# Designing an antibody Fv against an HMA domain

The target is a heavy-metal-associated (HMA) domain-containing protein from Lachnospiraceae, and the sequence shown may be just one domain of it.

Target sequence: MLDVQREEIAAAKIKRKKRKLTGPVIAKKTMFITGMHCEHCVQSVTDSLNRIDGVSARVDLNKSCAEISLDREIGEDILICAVEKAGFLVESIQS

The binder is an antibody Fv with a heavy chain (HC) and a light chain (LC), each numbered sequentially.

Starting design: VH: EVQLQQSGAELVRPGALVKLSCKASGFTITNARMHWVKQRPEQGLEWIGWINPRTGNTIYDPRFRGKASITADTSSNTAYLQLSSLTSEDAAVYYCATGTRDFPKVLAYWGQGTTLTVSA VL: DIQMTQSPSSLFASLGGKVTITCKASQDIYNMLAWFQHKPGKGPRLLIHYASTLHPGIPSRFSGSGSGRDYSFSISNLEPEDIATYYCLQSDKLSTFGGGTKLEIK

Modelled complex:
Amino acid sequence: MLDVQREEIAAAKIKRKKRKLTGPVIAKKTMFITGMHCEHCVQSVTDSLNRIDGVSARVDLNKSCAEISLDREIGEDILICAVEKAGFLVESIQS
Amino acid sequence: EVQLQQSGAELVRPGALVKLSCKASGFTITNARMHWVKQRPEQGLEWIGWINPRTGNTIYDPRFRGKASITADTSSNTAYLQLSSLTSEDAAVYYCATGTRDFPKVLAYWGQGTTLTVSA
Amino acid sequence: DIQMTQSPSSLFASLGGKVTITCKASQDIYNMLAWFQHKPGKGPRLLIHYASTLHPGIPSRFSGSGSGRDYSFSISNLEPEDIATYYCLQSDKLSTFGGGTKLEIK
Repeated sequence: MLDVQREEIAAAKIKRKKRKLTGPVIAKKTMFITGMHCEHCVQSVTDSLNRIDGVSARVDLNKSCAEISLDREIGEDILICAVEKAGFLVESIQS
Repeated sequence: EVQLQQSGAELVRPGALVKLSCKASGFTITNARMHWVKQRPEQGLEWIGWINPRTGNTIYDPRFRGKASITADTSSNTAYLQLSSLTSEDAAVYYCATGTRDFPKVLAYWGQGTTLTVSA
Repeated sequence: DIQMTQSPSSLFASLGGKVTITCKASQDIYNMLAWFQHKPGKGPRLLIHYASTLHPGIPSRFSGSGSGRDYSFSISNLEPEDIATYYCLQSDKLSTFGGGTKLEIK
């Protein structure tokens, strides 16, 4: 019982963890990512993206993707590099 | 069947530069990370770094920055390790390795190794 | 940088026996740990990944366990073919091998 509750709480926190942007959202992207198999993987990707100024990301392990909101112009190469430096493969990015 | 075929043994002089190759078959390297590993008898295995061949992005262990350069040629399905300013510390067997698409950090496949000898 | 401390550096064991090798990480690596067998003249062979998951084709007499910073690897029913050097590898941040354990069987 406690282990199930802990897992549900952790999953909810991961899905809702977002960095607050300082400006209005000007673009949204969905990044599809291969190699995420646990909550720690999700946290690693989330942290890597959210370190970028102007990026707010939420990772969905079940959909194997990151939902990315941007408040400024940021190149897709910068977003891809952040995730790949964390050790995961970026499959594609959709706007 | 996945195979990693490495280039042959190298004998080089101190201060020189060498480029080692690792040709993949049975998969396309753009779907993977290509890793390089150094093996010396007294030091064991040392992870050098990896490349994502699709994007060209690389990551290195800090101890190999300035020493190693990892590149890839997607048209030939080949990864490369370039070593510069060679010293006796660089004499080793060098392996390439890769994971699967789903587990890119899990080094399931390895090349046969390339022996690098550095002699005056 | 994550440091990996592998113990012992060498082992002697008897055929049919059991050995245990440990790796300790300098920080939590969240089970991002693999075990490899390395024999002279060959590339390393993956035995276990994610701390305890046996790689396909590897005999079940190989096993791994642990979490956090502390991980163990065991071989039961030792066979002559198990003579090799064994390494752990963390892959949470960058990748770092342990120092290796040379296994000899008498």

The target's site spans helical residues (His40, Cys41, Ile80, Cys81, Glu84, Lys85, Ala86), strand residues (Thr34, Leu89, Val90, Glu91) and loop residues (Gly35, His37, Cys38, Gly87, Phe88). Below, binder residues carry HC or LC, and unmarked residues are the target's.

However believable they seem, all structures and binding effects here are computed, not measured. Each step is compared with the incumbent, the best design so far.

## Step 1: HC Arg54 to Gln

HC Arg54, in CDR-H2, hydrogen-bonds to the backbone of Val90. What happens when it becomes Gln?

Predicted binding is essentially unchanged, and the incumbent stays. Gln makes no steady contact, which suggests that this hydrogen bond contributes little here.

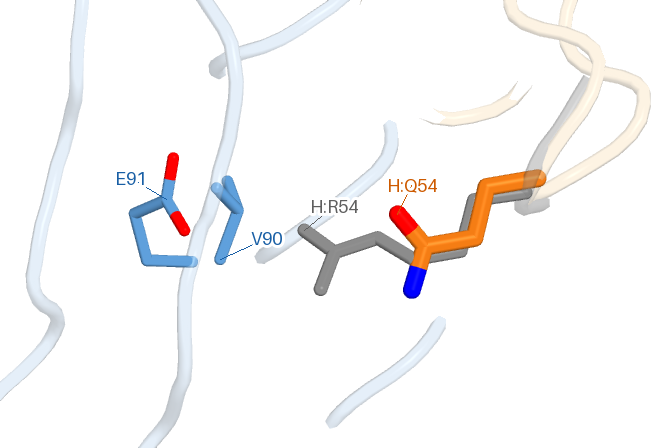
HC Arg54 to Gln beside Val90 and Glu91, with the old side chain gray, the new one orange and target residues blue. Dashes in these pictures mark polar contacts in a single prediction; only those that persist from model to model count as bonds in the text.

## Step 2: HC Asn52 to Gln and LC Tyr30 to Thr

HC Asn52 (CDR-H2) hydrogen-bonds to Glu84, while LC Tyr30 (CDR-L1) rests against His40. How do Gln and Thr, respectively, fare?

The pair is predicted to destabilize the complex greatly and is dropped. No reliable pose emerges. A longer amide may crowd Glu84, or Thr may cover His40 poorly.

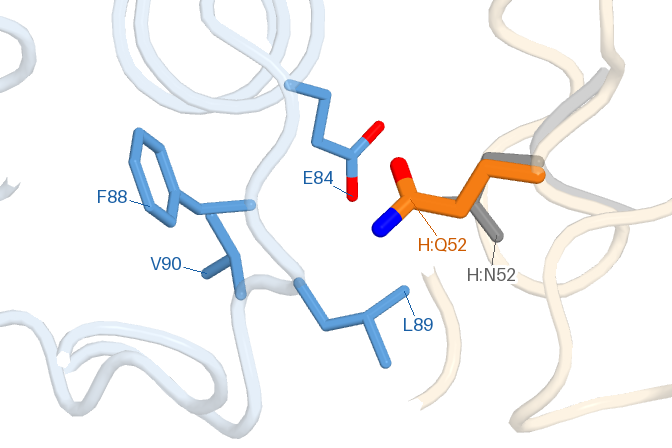
HC Asn52 to Gln, overlaid on the earlier design's pose, with Glu84, Phe88, Leu89 and Val90.

## Step 3: HC Phe103 to Ile

In CDR-H3, HC Phe103 lies against His37. What does a switch to Ile do?

The predicted effect is negative, so Phe stays. The pose is uncertain, but a branched aliphatic group may suit the flat imidazole less well than a ring does.

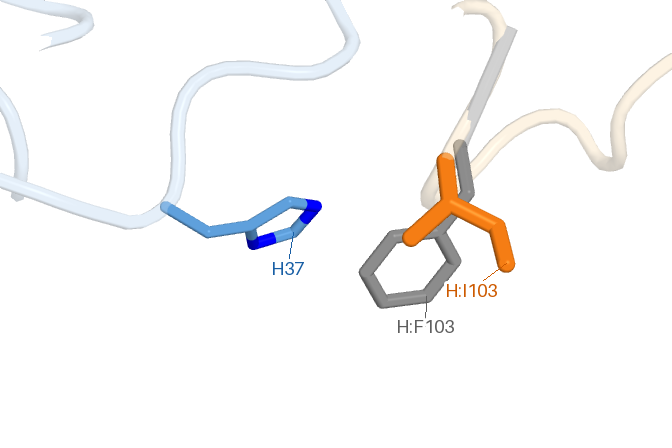
HC Phe103 to Ile beside His37.

## Step 4: HC Trp50 to Leu and HC Arg101 to Tyr

HC Trp50 (CDR-H2) grazes Glu84 and Gly87, and HC Arg101 (CDR-H3) forms a salt bridge with Glu91. What follows from Leu and Tyr in their places?

This variant is less likely to bind, by the model, and is set aside. It cannot be placed with confidence. Losing either the indole's bulk or the charge pair could be responsible.

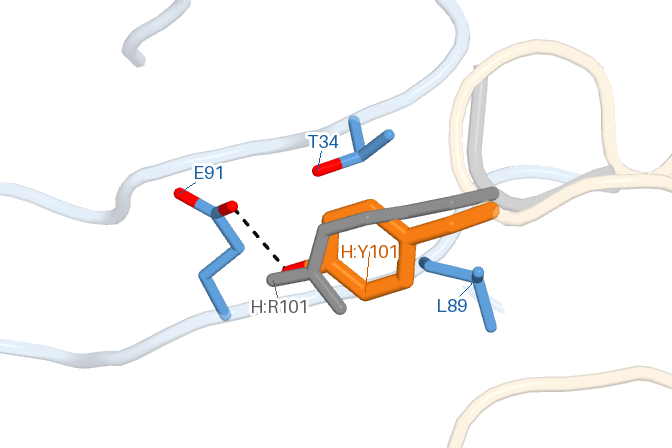
HC Arg101 to Tyr with Thr34, Leu89 and Glu91.

## Step 5: HC Lys105 to Thr and LC Tyr30 to Phe

HC Lys105 (CDR-H3) hydrogen-bonds to the Ala86 backbone and leans on Gly87, while LC Tyr30 contacts His40. What if they become Thr and Phe?

A large predicted loss leaves the incumbent in place. With no dependable pose, the costs of removing the amine and the phenolic hydroxyl cannot be separated.

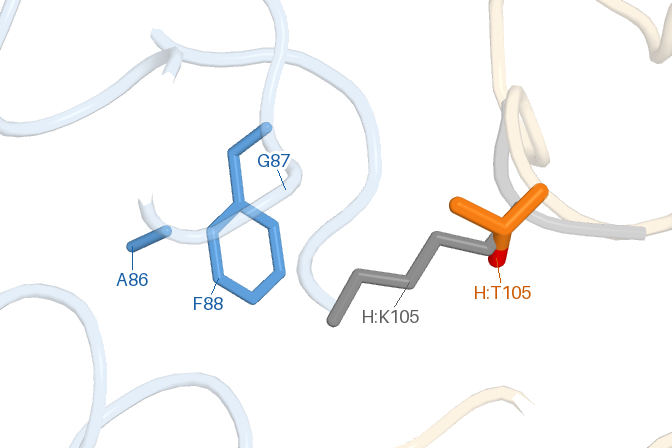
HC Lys105 to Thr with Ala86, Gly87 and Phe88.

## Step 6: HC Phe103 to His

HC Phe103 still meets His37. How does His perform there?

The substitution is predicted to improve binding and gives a new incumbent. HC His103 packs against the same residue, so the contacts alone do not explain the gain. A flat but more polar side chain may suit this neighbor better.

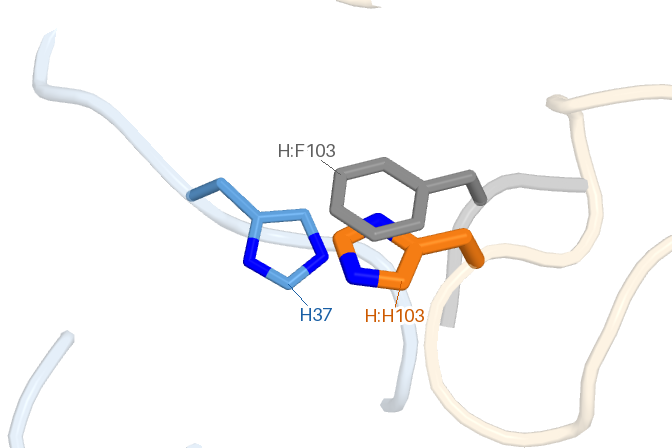
HC Phe103 to His next to His37.

## Step 7: HC Asp102 to Glu

HC Asp102 (CDR-H3) hydrogen-bonds to His37 through its own backbone. What does lengthening it to Glu do?

The predicted effect is neutral, and Asp is retained. Glu makes the same bond, as expected for a contact that does not use the side chain.

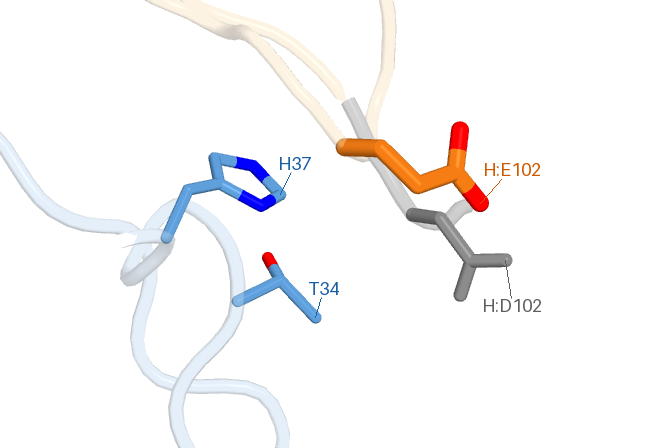
HC Asp102 to Glu with Thr34 and His37.

## Step 8: HC Lys105 to Met

In this incumbent, HC Lys105 rests on Gly87. What is the effect of Met, similar in length but uncharged?

It is predicted to impair binding severely and is rejected. The pose is unreliable, but the amine plausibly matters, since backbone carbonyls at a helix end favor a nearby positive charge.

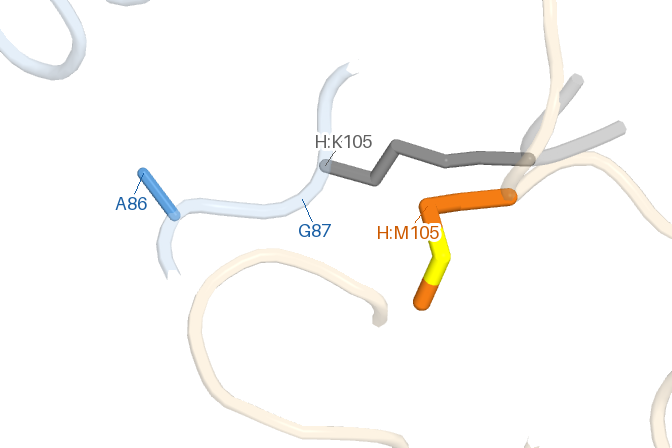
HC Lys105 to Met with Ala86 and Gly87.

## Step 9: HC Thr55 to Ser and HC Arg101 to His

HC Thr55 (CDR-H2) hydrogen-bonds to Glu84, and HC Arg101 now only brushes Thr34 and Glu91. How do Ser and His compare?

Together they are predicted to stabilize the complex, and both carry forward. HC Ser55 keeps the Glu84 bond, while HC His101 sits against Thr34 and hydrogen-bonds to Glu91. Those closer contacts may help, but neither substitution is tested alone.

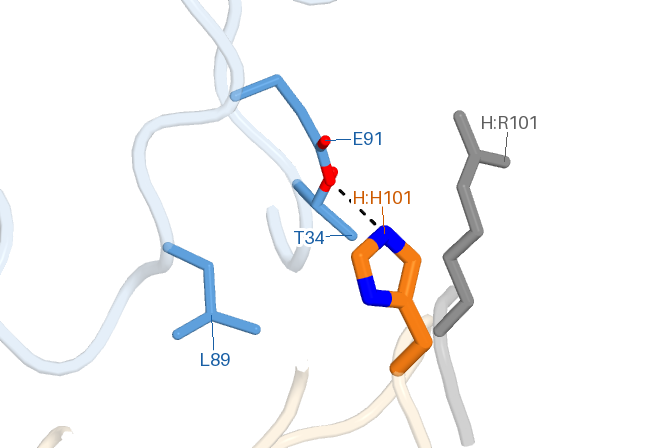
HC Arg101 to His with Thr34, Leu89 and Glu91.

## Step 10: HC Ser55 to Phe

HC Ser55 offers its hydroxyl to Glu84. What comes of replacing it with Phe?

The predicted effect is strongly negative, and Ser stays. Phe reaches Ile80 and Val90, and HC Arg33 gains a salt bridge with Glu84. These additions apparently cannot offset a lost hydrogen bond and extra bulk beside the carboxylate.

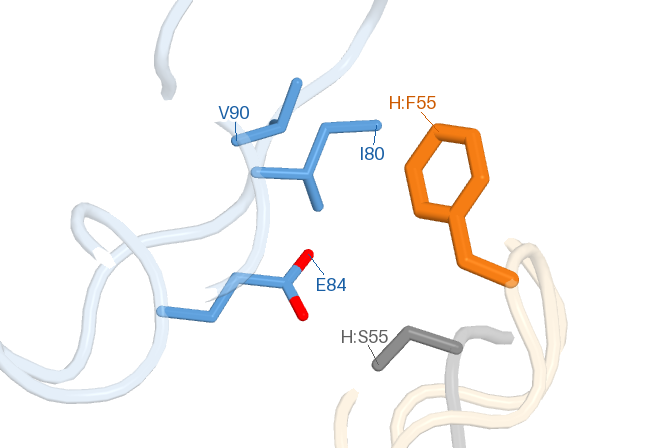
HC Ser55 to Phe with Ile80, Glu84 and Val90.

## Step 11: HC Arg54 to Ile

HC Arg54 still bonds to the Val90 backbone. How does Ile fare here?

By the model, this variant is far less likely to bind, and it is discarded without a trustworthy pose. Gln gave up the same bond harmlessly in an earlier background, so Ile's branched, hydrophobic shape may be the problem.

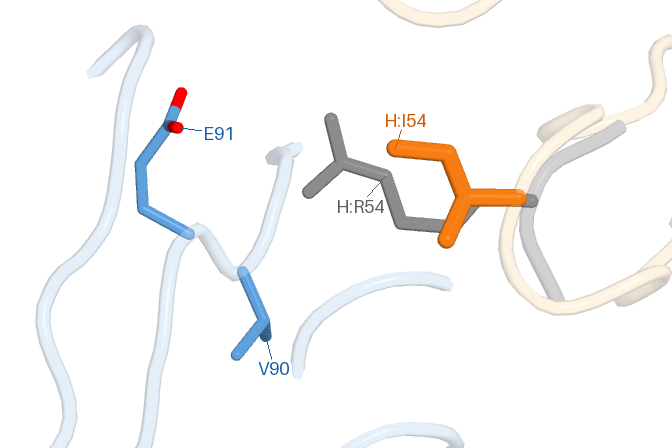
HC Arg54 to Ile with Val90 and Glu91.

## Step 12: HC Asn31 to Tyr and HC Pro104 to Asp

HC Asn31 (CDR-H1) skims Leu89, and HC Pro104 (CDR-H3) nestles against Gly35 and Leu89. What do Tyr and Asp bring?

The result is a predicted loss, so neither is kept. Tyr finds no stable partner, and Asp retains only Leu89. HC Asn52 gains contact with Leu89, but packing disappears between HC Trp50 and Lys85, HC His101 and Thr34, and HC His103 and His37. Removing proline may loosen CDR-H3, although Tyr could contribute.

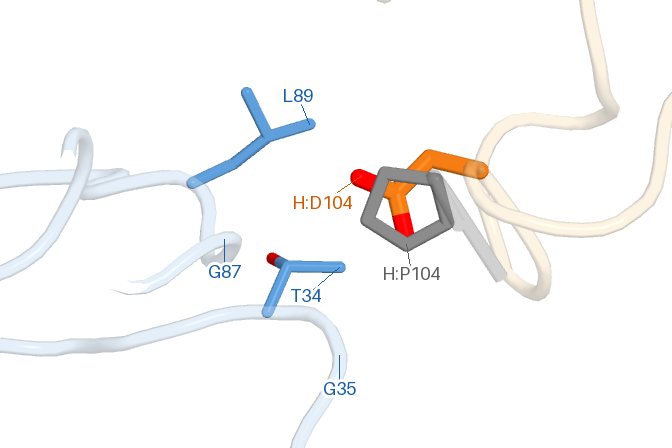
HC Pro104 to Asp with Thr34, Gly35, Gly87 and Leu89.

## Step 13: HC Asn52 to Ser and HC His101 to Arg

HC Asn52 touches and hydrogen-bonds to Glu84, while HC His101 contacts Thr34 and bonds to Glu91. What happens with Ser and a return to Arg?

The predicted effect is positive, making this the incumbent. HC Ser52 holds the Glu84 bond with less bulk, and HC Arg101 forms a salt bridge with Glu91. Either could account for the gain.

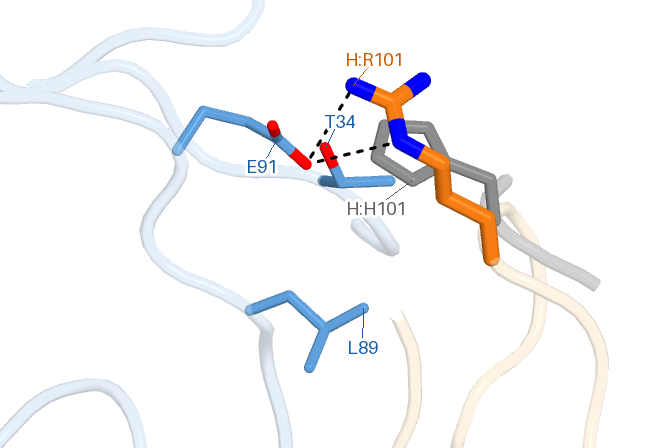
HC His101 to Arg with Thr34, Leu89 and Glu91.

## Step 14: HC Arg54 to His and HC Ser55 to Leu

HC Arg54 now bonds to the Val90 and Glu91 backbones and forms a salt bridge with Glu91. HC Ser55 bonds to Glu84. How do His and Leu do instead?

They are predicted to impair binding sharply and are dropped. His hardly reaches Glu84, and Leu lies against Ile80 and Cys81. HC Arg33 gains a bond to the Glu84 backbone, but HC Asn57 loses its bond to that residue. As in step 10, bulk may disturb the polar cluster, though the lost arginine could also matter.

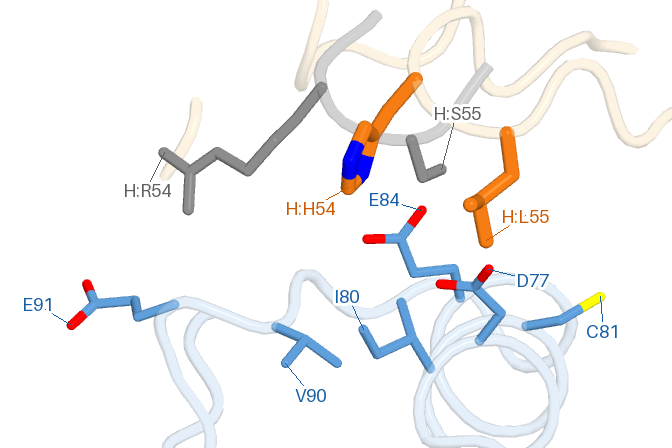
HC Ser55 to Leu and HC Arg54 to His with Asp77, Ile80, Cys81, Glu84, Val90 and Glu91.

## Step 15: HC Trp50 to Met and LC Tyr50 to Arg

HC Trp50 presses on Glu84, and LC Tyr50 (CDR-L2) lightly touches Cys38. What if they become Met and Arg?

The pair is predicted to destabilize the complex, so the incumbent stands. Met merely grazes Gly87, and Arg stays marginal at Cys38. Lost indole packing is a plausible cause, but it is not isolated.

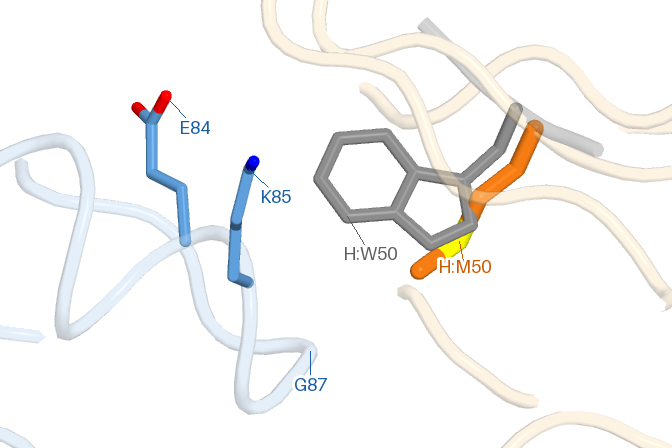
HC Trp50 to Met with Glu84, Lys85 and Gly87.

## Step 16: HC Arg33 to Phe

HC Arg33 (CDR-H1) now rests on Gly87 and hydrogen-bonds to its backbone. What does Phe do here?

It brings a predicted gain and joins the incumbent. The ring spreads across Glu84, Gly87, Phe88 and Leu89. Glycine leaves room for a flat group, and this broader packing seems to outweigh losing both the arginine's bond and one from HC Lys105 to the Ala86 backbone.

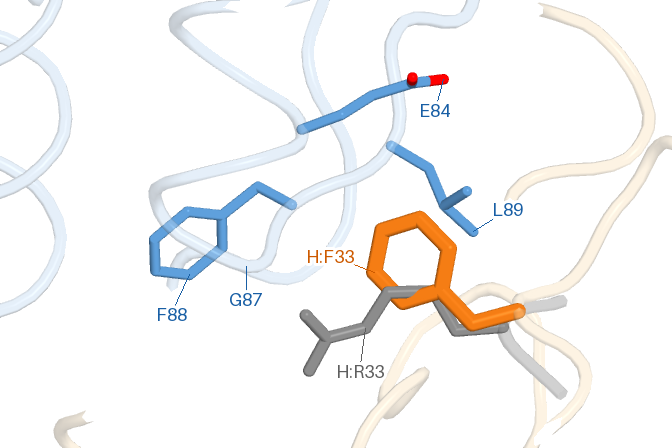
HC Arg33 to Phe with Glu84, Gly87, Phe88 and Leu89.

## Step 17: HC His103 to Arg

HC His103 lies against His37. How does Arg compare?

Predicted binding is about level, so His remains. Arg also packs on His37, and HC Asp102 gains a hydrogen bond to it. The flat, polar guanidinium may serve much as imidazole does.

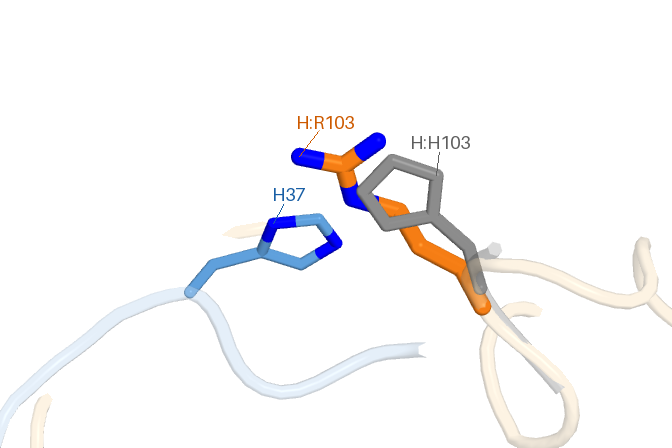
HC His103 to Arg beside His37.

## Step 18: LC Tyr30 to Val

LC Tyr30 sits against His40. What is the effect of Val?

The model rates binding less likely, and Tyr is kept. Val still touches His40, but probably covers it less well than an aromatic ring.

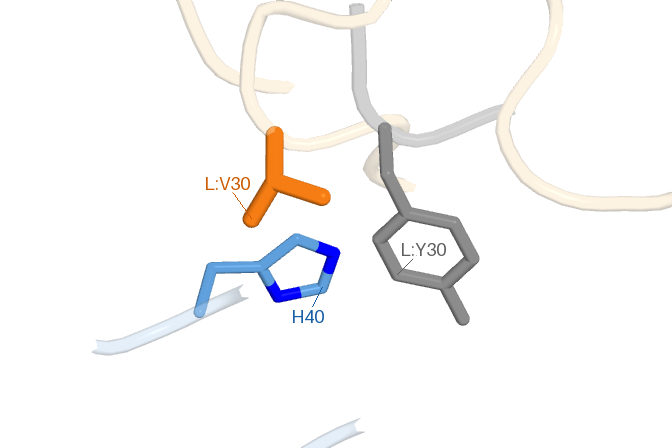
LC Tyr30 to Val beside His40.

## The best design

The incumbent from step 16 is best overall. It is far more likely to bind than the start, by the model, and its predicted interface is confident. Its substitutions are all on HC: Arg33 to Phe, Asn52 to Ser, Thr55 to Ser and Phe103 to His.

Final design: VH: EVQLQQSGAELVRPGALVKLSCKASGFTITNAFMHWVKQRPEQGLEWIGWISPRSGNTIYDPRFRGKASITADTSSNTAYLQLSSLTSEDAAVYYCATGTRDHPKVLAYWGQGTTLTVSA VL: DIQMTQSPSSLFASLGGKVTITCKASQDIYNMLAWFQHKPGKGPRLLIHYASTLHPGIPSRFSGSGSGRDYSFSISNLEPEDIATYYCLQSDKLSTFGGGTKLEIK

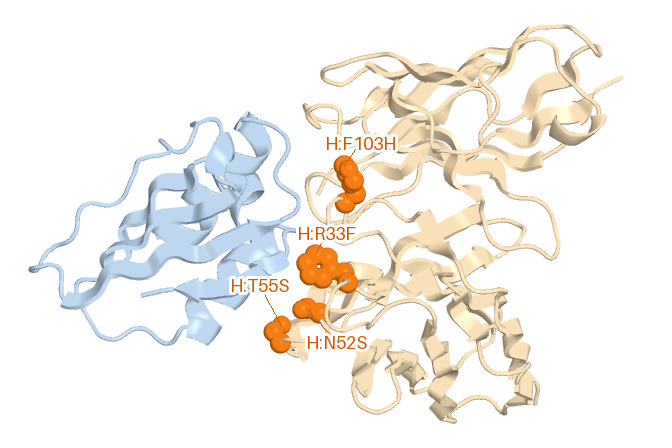
The whole final complex, with the target pale blue, the binder pale orange and side chains that differ from the start as orange spheres.

## What this target wants

The predictions favor small hydrogen-bond donors around Glu84, supplied by HC Ser52, Ser55 and Asn57, with HC Trp50 packed alongside. Nearby, the backbone of HC Thr58 bonds to Lys85 and HC Ile59 leans on it. The patch around Gly87 and Leu89 suits an aromatic ring at HC 33, with HC Pro104 and the charged HC Lys105 retained.

Glu91 pairs with HC Arg101, although His also appears in a favored variant. His37 takes a backbone bond from HC Asp102 and prefers a flat, polar neighbor at HC 103, either His or Arg. His40 is held by the ring of LC Tyr30 and a hydrogen bond from LC Asp92.

The predictions disfavor bulky hydrophobic residues at HC 55, Ile at HC 54 or 103, uncharged replacements at HC 105, and Val at LC 30. Variants replacing HC Trp50 or Pro104 also bring predicted losses, though only paired substitutions test them.